The target is a pyridoxamine 5'-phosphate oxidase N-terminal domain-containing protein from Actinomycetota, and the chain used here may be a single domain of it.

Target sequence: MTDSENLDGCTLTENELEELFKKQVEGTFMWVNKDGQPFGVITYYLWSDGSFWFTCAEKRARVSAIRRNGYASFCITSKGTDLGTGKTASFRGPCKIHHDQSVLDWVLPEIARACRPESEEGAQEVFEHINTPNRIVLELTPEYRFDFDSAKMWERSGKRVPPGRYSGNSGGKSI

The site combines strands bearing aromatic and aliphatic side chains, a basic stretch running from a loop into a helix, and another helix later in the chain. A 71-residue helical minibinder is modelled against it.

Starting binder: MTKEDAEETIADAQEALEKVLANPGRYMPMLNIAISNLLEDIDAADKKNPVQAESREKLLDTLAEIREKLS

The predicted pose of the binder on its target:
């Protein structure tokens, strides 16, 4: 009988993680402000070469935070994909700011494609929206990961996955 | 955060909202990014600085406008 803190049977395999990264289009990028307080925003990403890649205008608070402390966090869930609900992966690691055009030239089109994978026209529209002056690229290289699949936890316990539990409606109205 | 930075974030969000109202399926990703930027600016605003406090209220008003027009 496993220790209740041992999640070996409830984590994602490497293939499941890669599938999650490729099927999901957004996640929560998180930083720590100058007062040591965390904040995060939903953003699109690219998973490539062992890193998560993001883009934003240089003026964003997240960029100032990464200049102060080159470390960030990123979280992804399977909700909204055909993988079903209940898969999640949280990461933290060094985060680098890229200003050079060579990085922008390959990352921005790839993020746009990842954002709208079913529509070449839609990907082009995203690209044109983000391809603006003073745009930068963030590269988060994960050094820690926590991942969990609640469906595996339910199967391991011998209980059926409750109907509708993971098709959630948050009920929240504020942003 | 400067007053001008906040005004640019607001303008971008209002443009995204107008596009979504004209074609919801096509432009919703643009609006989602704009909402994230509004939230980020609201959090970053120094409430003790009068200029930034005023900008923060305008950013909040913009979120309220988005909610109202999409409801």
């Amino acid at each position: 009988m496993t220790d209740s803190e041992n999640l070996d049977g409830c984590t994602l395999t490497e293939n499941e993680l890669e599938e999650l990264f490729k099927k999901q289009v957004e996640g929560t990028f998180m930083w720590v402000n100058k007062d040591g307080q965390p904040f995060g925003v939903i953003t699109y990403y690219l998973w490539s070469d062992g890193s998560f890649w993001f883009t934003c205008a240089e003026k964003r608070a997240r960029v100032s935070a990464i200049r102060r402390n080159g470390y960030a966090s990123f979280c992804i869930t399977s909700k909204g994909t055909d993988l079903g609900t209940g898969k999640t992966a949280s990461f933290r690691g060094p985060c680098k700011i890229h200003h050079d055009q060579s990085v922008l030239d390959w990352v921005l089109p790839e993020i746009a494609r990842a954002c709208r994978p079913e529509s070449e026209e839609g990907a082009q529209e995203v690209f044109e929206h983000i391809n603006t002056p003073n745009r930068i690229v963030l590269e988060l290289t994960p050094e820690y990961r926590f991942d969990f699949d609640s469906a595996k936890m339910w199967e391991r316990s011998g209980k059926r996955v409750p109907p509708g539990r993971y098709s959630g409606n948050s009920g929240g109205k504020s942003i | 955060m400067t007053k001008e930075d906040a005004e640019e974030t607001i303008a971008d969000a209002q443009e995204a909202l107008e596009k979504v109202l004209a074609n919801p399926g096509r432009y919703m990703p643009m609006l989602n990014i704009a909402i994230s930027n509004l939230l980020e600016d609201i959090d970053a605003a120094d409430k003790k600085n009068p200029v930034q406090a005023e900008s923060r209220e305008k950013l909040l008003d913009t979120l309220a406008e988005i909610r109202e027009k999409l409801s």

Binder helix 2 supplies most of the starting interface, lying across target Trp31, Phe39, Val41 and Tyr44. Its Glu40 and Asp41 form salt bridges with target Arg62 and Arg60, while its Arg26 and Met30 reach target Glu125 and His129. From binder helix 1, Glu8 pairs with target Lys59.

All structures and binding effects here, however plausible, are computed rather than measured. Each mutant is built on and compared with the baseline, the best design so far.

## Mutant 1: p.Ala45Pro

Where p.Ala45Pro is made, predicted affinity slips. Binder Ala45 sits in a loop without a lasting target contact, yet the mutant cannot be placed reliably on the target. Proline may restrict the backbone just after helix 2 and disturb the interface indirectly. The starting design remains the baseline.

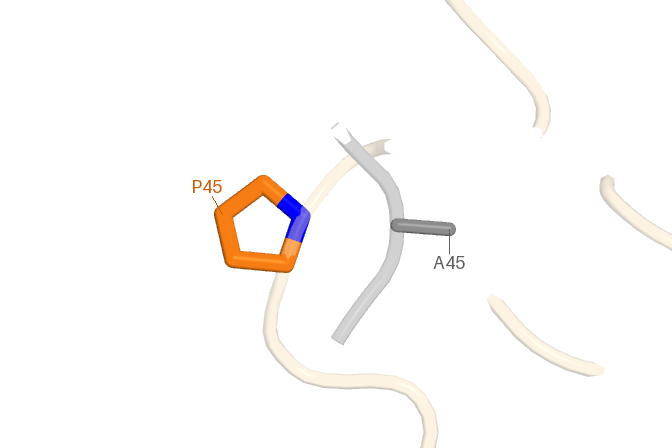
Close-up of p.Ala45Pro, with the old side chain gray and the new one orange; target residues, blue in these views, are too distant to appear here. Here and below, any dashes link polar atoms that lie close in one sampled model; some don't hold up in repeat predictions, and the text doesn't count them.

## Mutant 2: p.Glu15Ser

Once p.Glu15Ser is in the sequence, computed affinity is about unchanged. Neither side chain engages the target from this helix 1 position. Elsewhere, binder Thr9 gains a hydrogen bond to target Lys59, while binder Arg26 and Glu40 lose some packing. The mutation is not kept.

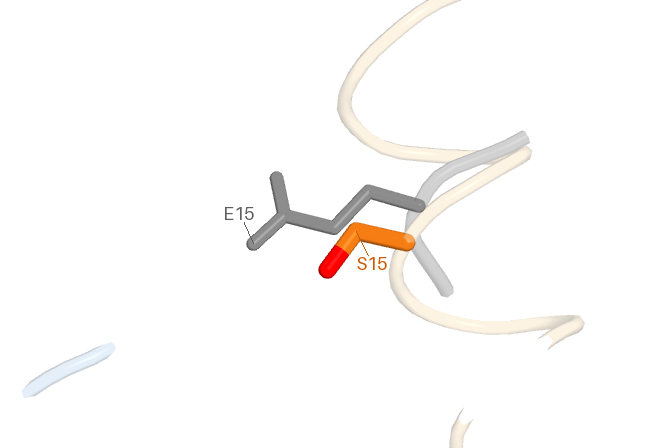
The p.Glu15Ser site, with no target residue near enough to draw.

## Mutant 3: p.Asn49Asp

Relative to the baseline, p.Asn49Asp is predicted to be beneficial for binding. This binder loop residue has no persistent target partner before or after, so the contacts do not explain the gain. Added negative charge might suit the target's basic stretch at a distance, or might settle the loop. Asp49 enters the baseline.

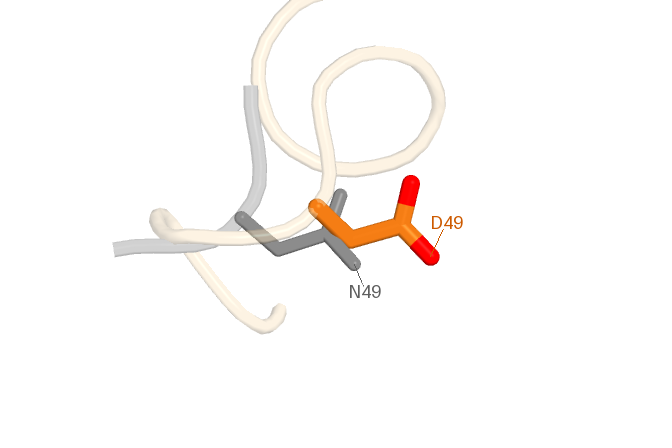
The p.Asn49Asp site, with no target residue in range.

## Mutant 4: p.Ile33Gln

The mutation p.Ile33Gln is expected to leave binding roughly as is. On binder helix 2, Ile33 rests against target Thr43 and Tyr44. Glutamine keeps both contacts and adds a hydrogen bond to Thr43, and the backbone of binder Met30 gains one to target Tyr44. The cost of stripping water from the amide may cancel these gains. Ile33 stays.

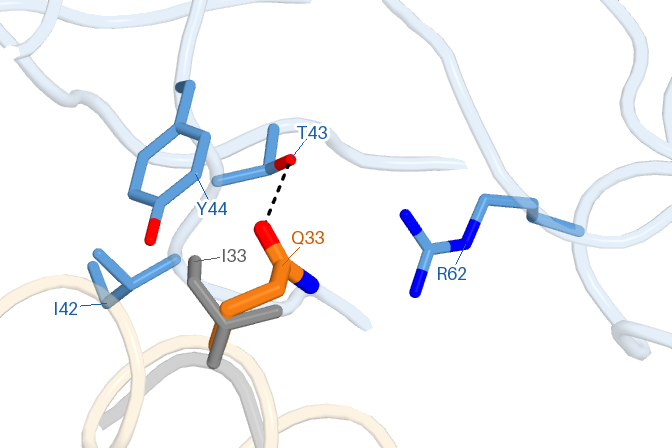
View of p.Ile33Gln with target Ile42, Thr43, Tyr44 and Arg62.

## Mutant 5: p.Asp43Asn

Here p.Asp43Asn is examined, and modelled binding is diminished by it. Both side chains lie against target Phe39 from binder helix 2, and binder Tyr27 even gains a hydrogen bond to target Glu125. Because asparagine nearly matches aspartate in shape, the lost charge is a plausible cause, although Asp43 shows no salt bridge to the target. The baseline keeps Asp43.

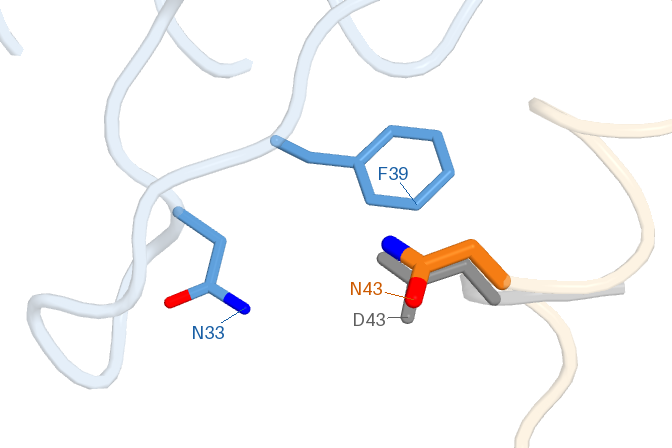
View of p.Asp43Asn with target Asn33 and Phe39.

## Mutant 6: p.Ala16Leu

Where p.Ala16Leu is made, the binder's predicted affinity climbs. Alanine on helix 1 has no stable hold on the target, whereas leucine reaches target His129. Binder Met30 also picks up target Val126, suggesting a larger nonpolar patch around the histidine ring.

This apparently outweighs several costs. Binder Arg26 comes near the similarly charged target Arg116, and binder Pro29, Ser36 and Glu40 give up contacts with target Tyr44, Ile42 and Arg62, respectively, though the Glu40 salt bridge survives. Leu16 joins Asp49 in the baseline.

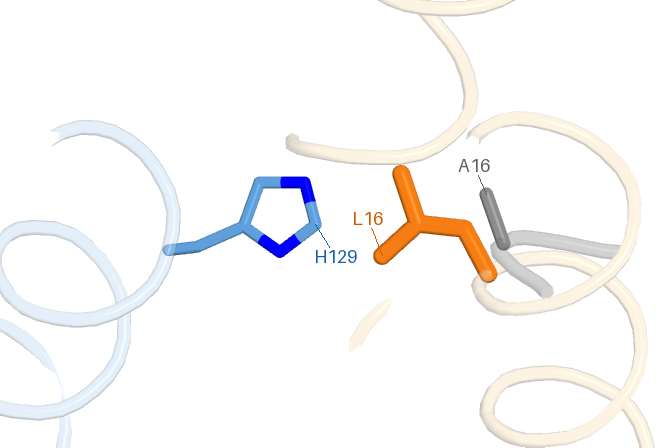
View of p.Ala16Leu beside target His129.

## Mutant 7: p.Ala22Lys

Once p.Ala22Lys is in the sequence, affinity is predicted to be much the same. Neither residue makes a sustained target contact from this part of binder helix 1, so the lysine probably faces solvent. Ala22 stays in the baseline.

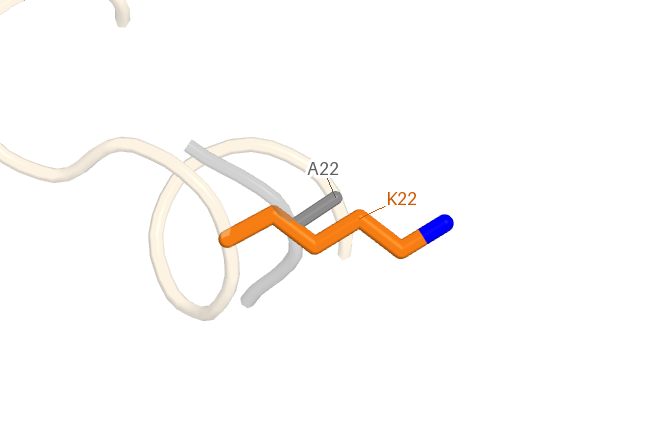
The p.Ala22Lys site, with no target residue close enough to show.

## Mutant 8: p.Asn37Gln

Against the baseline, p.Asn37Gln is modelled as about neutral for binding. Asn37, on binder helix 2, leans on target Arg60, hydrogen-bonds to it through the backbone, and also bonds to target Arg62. Glutamine retains only the packing. New contacts from binder Tyr27 to target Glu125 and from binder Ile33 to target Ile42 may compensate. The mutation is not adopted.

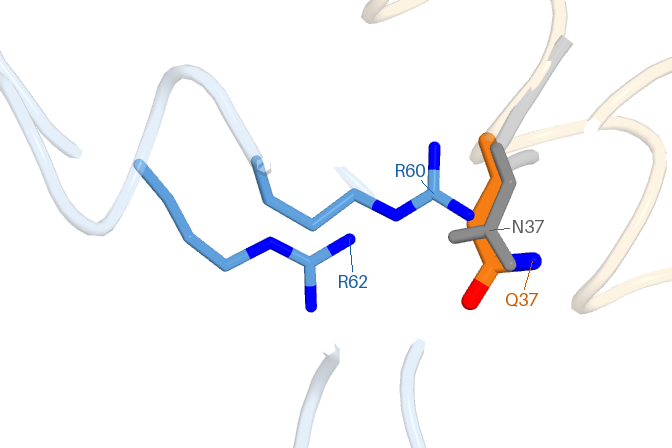
View of p.Asn37Gln with target Arg60 and Arg62.

## Mutant 9: p.Glu40Tyr

The mutation p.Glu40Tyr is expected to weaken binding greatly. Binder Glu40 nestles among target Trp31, Arg60 and Ala61, accepts hydrogen bonds from the backbone of Ala61 and Arg62, and forms a salt bridge with Arg62. A carboxylate suits such a spot, where backbone NH groups are exposed at the start of a helix. Bulky, neutral tyrosine presumably cannot substitute, and no dependable bound arrangement emerges. Glu40 stays.

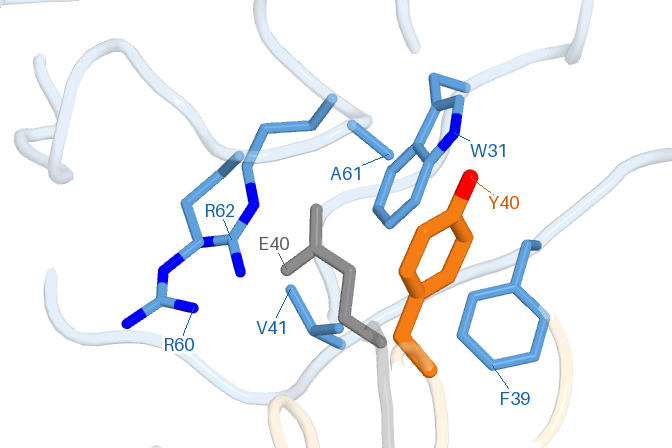
View of p.Glu40Tyr among target Trp31, Phe39, Val41, Arg60, Ala61 and Arg62.

## Mutant 10: p.Ser36Tyr/p.Asn37Lys/p.Leu39Lys/p.Glu40Gly

Here p.Ser36Tyr/p.Asn37Lys/p.Leu39Lys/p.Glu40Gly is examined, and predicted binding is sharply diminished. In the baseline, binder Ser36 meets target Val41, binder Asn37 and Glu40 hold the target arginines, and binder Leu39 grazes target Phe39. The mutant's position on the target is uncertain. Removing the carboxylate, adding lysines near a basic surface and crowding Val41 could all contribute, but these helix 2 changes cannot be separated. None is kept.

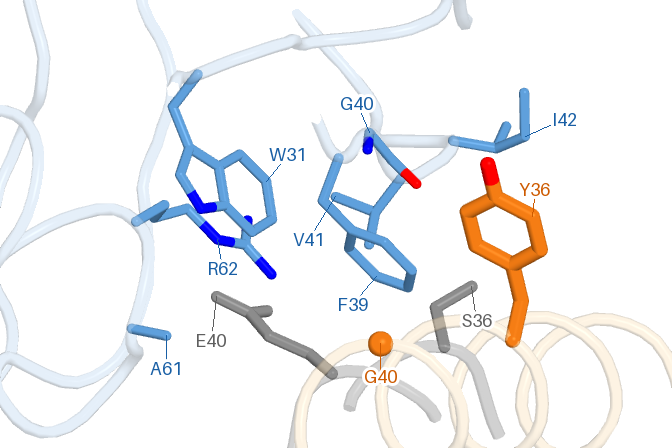
View of p.Glu40Gly and p.Ser36Tyr, overlaid on the baseline's pose, with target residues including Trp31, Phe39, Val41 and Arg62.

## Mutant 11: p.Leu16Ala/p.Ala22Lys/p.Lys48Ser/p.Leu59Phe

Where p.Leu16Ala/p.Ala22Lys/p.Lys48Ser/p.Leu59Phe is made, computed affinity falls steeply. Binder position 16 loses target His129 and binder Met30 loses target Val126, although binder Tyr27 gains target Glu125. The other mutated positions make no regular target contact. Undoing mutant 6 probably accounts for part of the drop, and Lys22 alone looks neutral, but Ser48 in the loop or Phe59 in helix 3 could also disturb the binder's fold. The baseline stands.

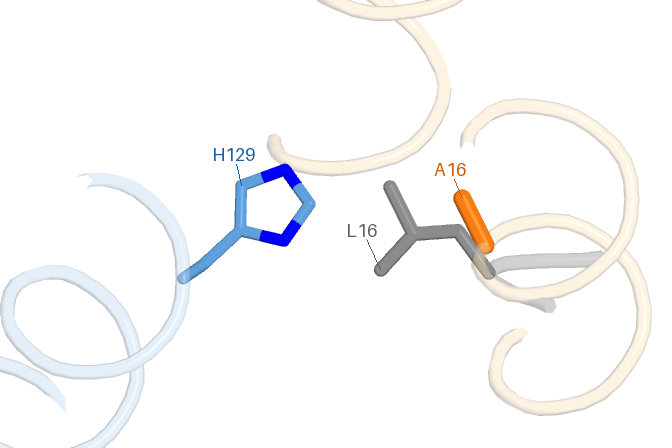
View of p.Leu16Ala beside target His129.

## Mutant 12: p.Asp43Met

Once p.Asp43Met is in the sequence, predicted affinity is far lower. Methionine still lies against target Phe39, so the contacts offer no explanation. Read with mutant 5, the result suggests that polarity and charge matter here despite the aromatic neighbour. Methionine is not kept.

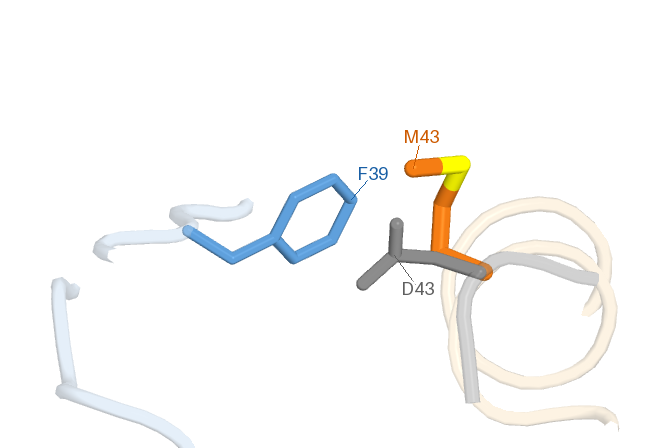
View of p.Asp43Met beside target Phe39.

## Mutant 13: p.Met30Glu

Relative to the baseline, p.Met30Glu is predicted to be strongly detrimental to binding. On binder helix 2, Met30 covers target Val126 and His129. Glutamate trades both for a salt bridge with target Arg116, and binder Asn37 loses its backbone hydrogen bond to target Arg60. The ion pair seems a poor replacement for nonpolar packing. Met30 stays.

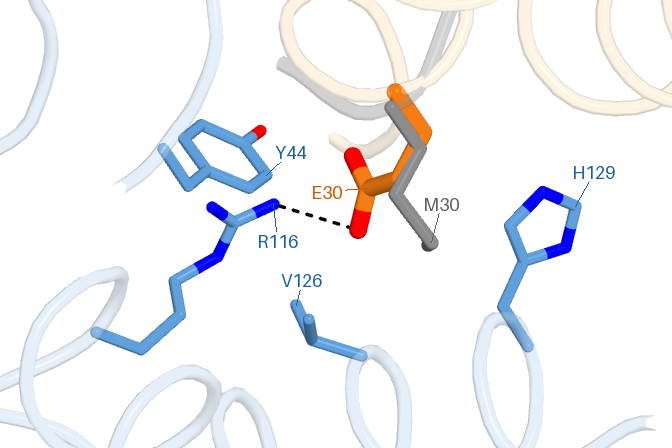
View of p.Met30Glu with target Tyr44, Arg116, Val126 and His129.

## Mutant 14: p.Asp43Gly

The mutation p.Asp43Gly is expected to weaken binding severely. Glycine only brushes target Phe39, and binder Ser36 exchanges its contact with target Val41 for a hydrogen bond to the backbone of target Ile42. Besides removing the charge and most of the packing, glycine may loosen helix 2. The baseline is unchanged.

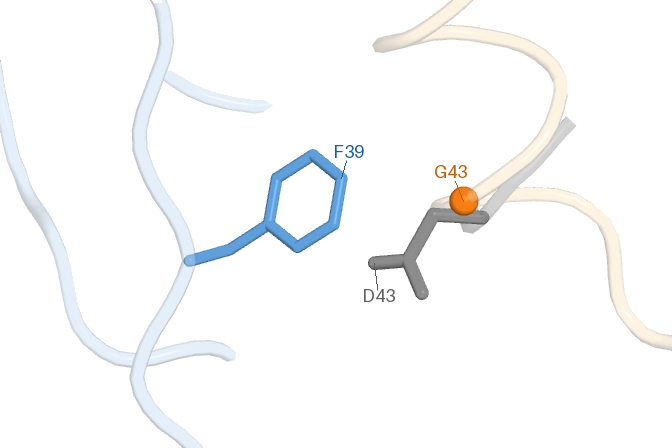
View of p.Asp43Gly beside target Phe39.

## Mutant 15: p.Asp43Glu

Here p.Asp43Glu is examined, and computed binding is diminished by it. Glutamate keeps both the charge and the contact with target Phe39, so length may matter too. Asparagine and glutamate each preserve part of aspartate's character and cost less than methionine or glycine, which fits a preference for a short carboxylate. Asp43 stays.

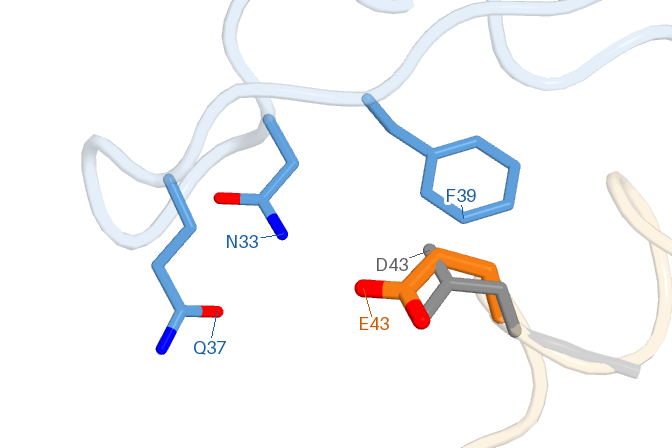
View of p.Asp43Glu with target Asn33, Gln37 and Phe39.

## Mutant 16: p.Glu7Asp/p.Ala22Lys/p.Pro29Ser/p.Leu59Met

Where p.Glu7Asp/p.Ala22Lys/p.Pro29Ser/p.Leu59Met is made, predicted affinity climbs. On binder helix 2, Pro29 only skims target Tyr44 and Cys115, whereas serine hydrogen-bonds to Tyr44. Binder Tyr27 engages target Glu125 and binder Ile33 meets target Thr43, while binder Met30 loses target Val126 and binder Asn37 loses its backbone bond to target Arg60.

Ser29 is the only new residue in steady contact with the target, but no mutant isolates it, so the gain belongs to the set. All four mutations enter the baseline.

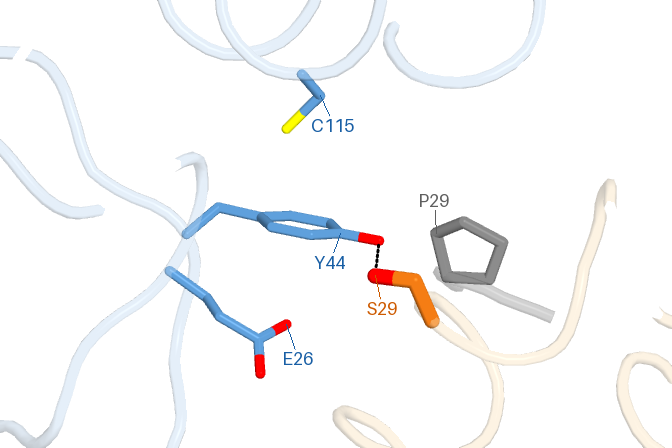
View of p.Pro29Ser with target Glu26, Tyr44 and Cys115.

## Mutant 17: p.Ser29Trp

Once p.Ser29Trp is in the sequence, modelled affinity is much lower. Tryptophan replaces the hydrogen bond to target Tyr44 with packing against Tyr44 and Val126. Binder Arg26 loses a backbone hydrogen bond to target Arg116, and binder Ile33 and Glu40 lose contact with target Thr43 and Val41, respectively. Losses spread along helix 2 suggest that the large ring shifts it. Ser29 stays.

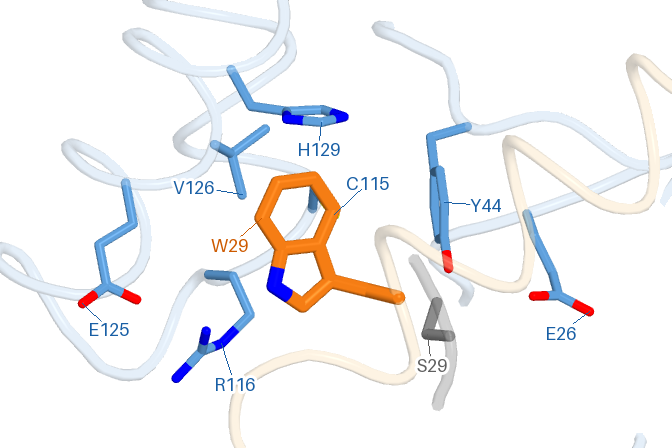
View of p.Ser29Trp with target residues including Tyr44, Arg116, Val126 and His129.

## The final design and the target's preferences

The best design is mutant 16, which carries p.Glu7Asp/p.Ala16Leu/p.Ala22Lys/p.Pro29Ser/p.Asn49Asp/p.Leu59Met. It is predicted to bind far better than the starting design, and its interface is modelled with confidence.

Final binder: MTKEDADETIADAQELLEKVLKNPGRYMSMLNIAISNLLEDIDAADKKDPVQAESREKMLDTLAEIREKLS

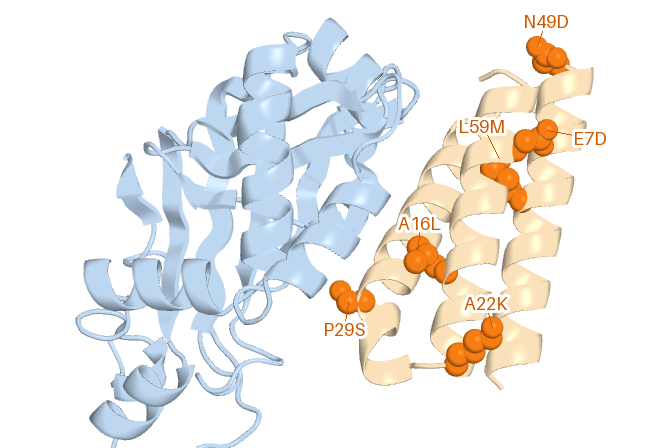
The final complex, with the target pale blue, the binder pale orange and side chains that differ from the start as orange spheres.

The predictions favor an interface carried by binder helix 2, with acidic side chains toward the target's basic stretch. They call for glutamate at binder position 40, against target Ala61 and Arg62, and specifically aspartate at 43, beside target Phe39. Binder Glu8 and Asp41 add salt bridges but are untested, and Asp49 is favored without a steady contact.

Around target His129, the predictions favor nonpolar side chains, namely binder Leu16 and Met30. Near target Tyr44, they prefer small, polar serine to tryptophan at binder position 29. Binder positions 33 and 37 tolerate glutamine without clear gain. The changes they disfavor are bulk at 29, a negative charge at 30, loss of the carboxylate at 40, every tested replacement at 43, and proline at 45.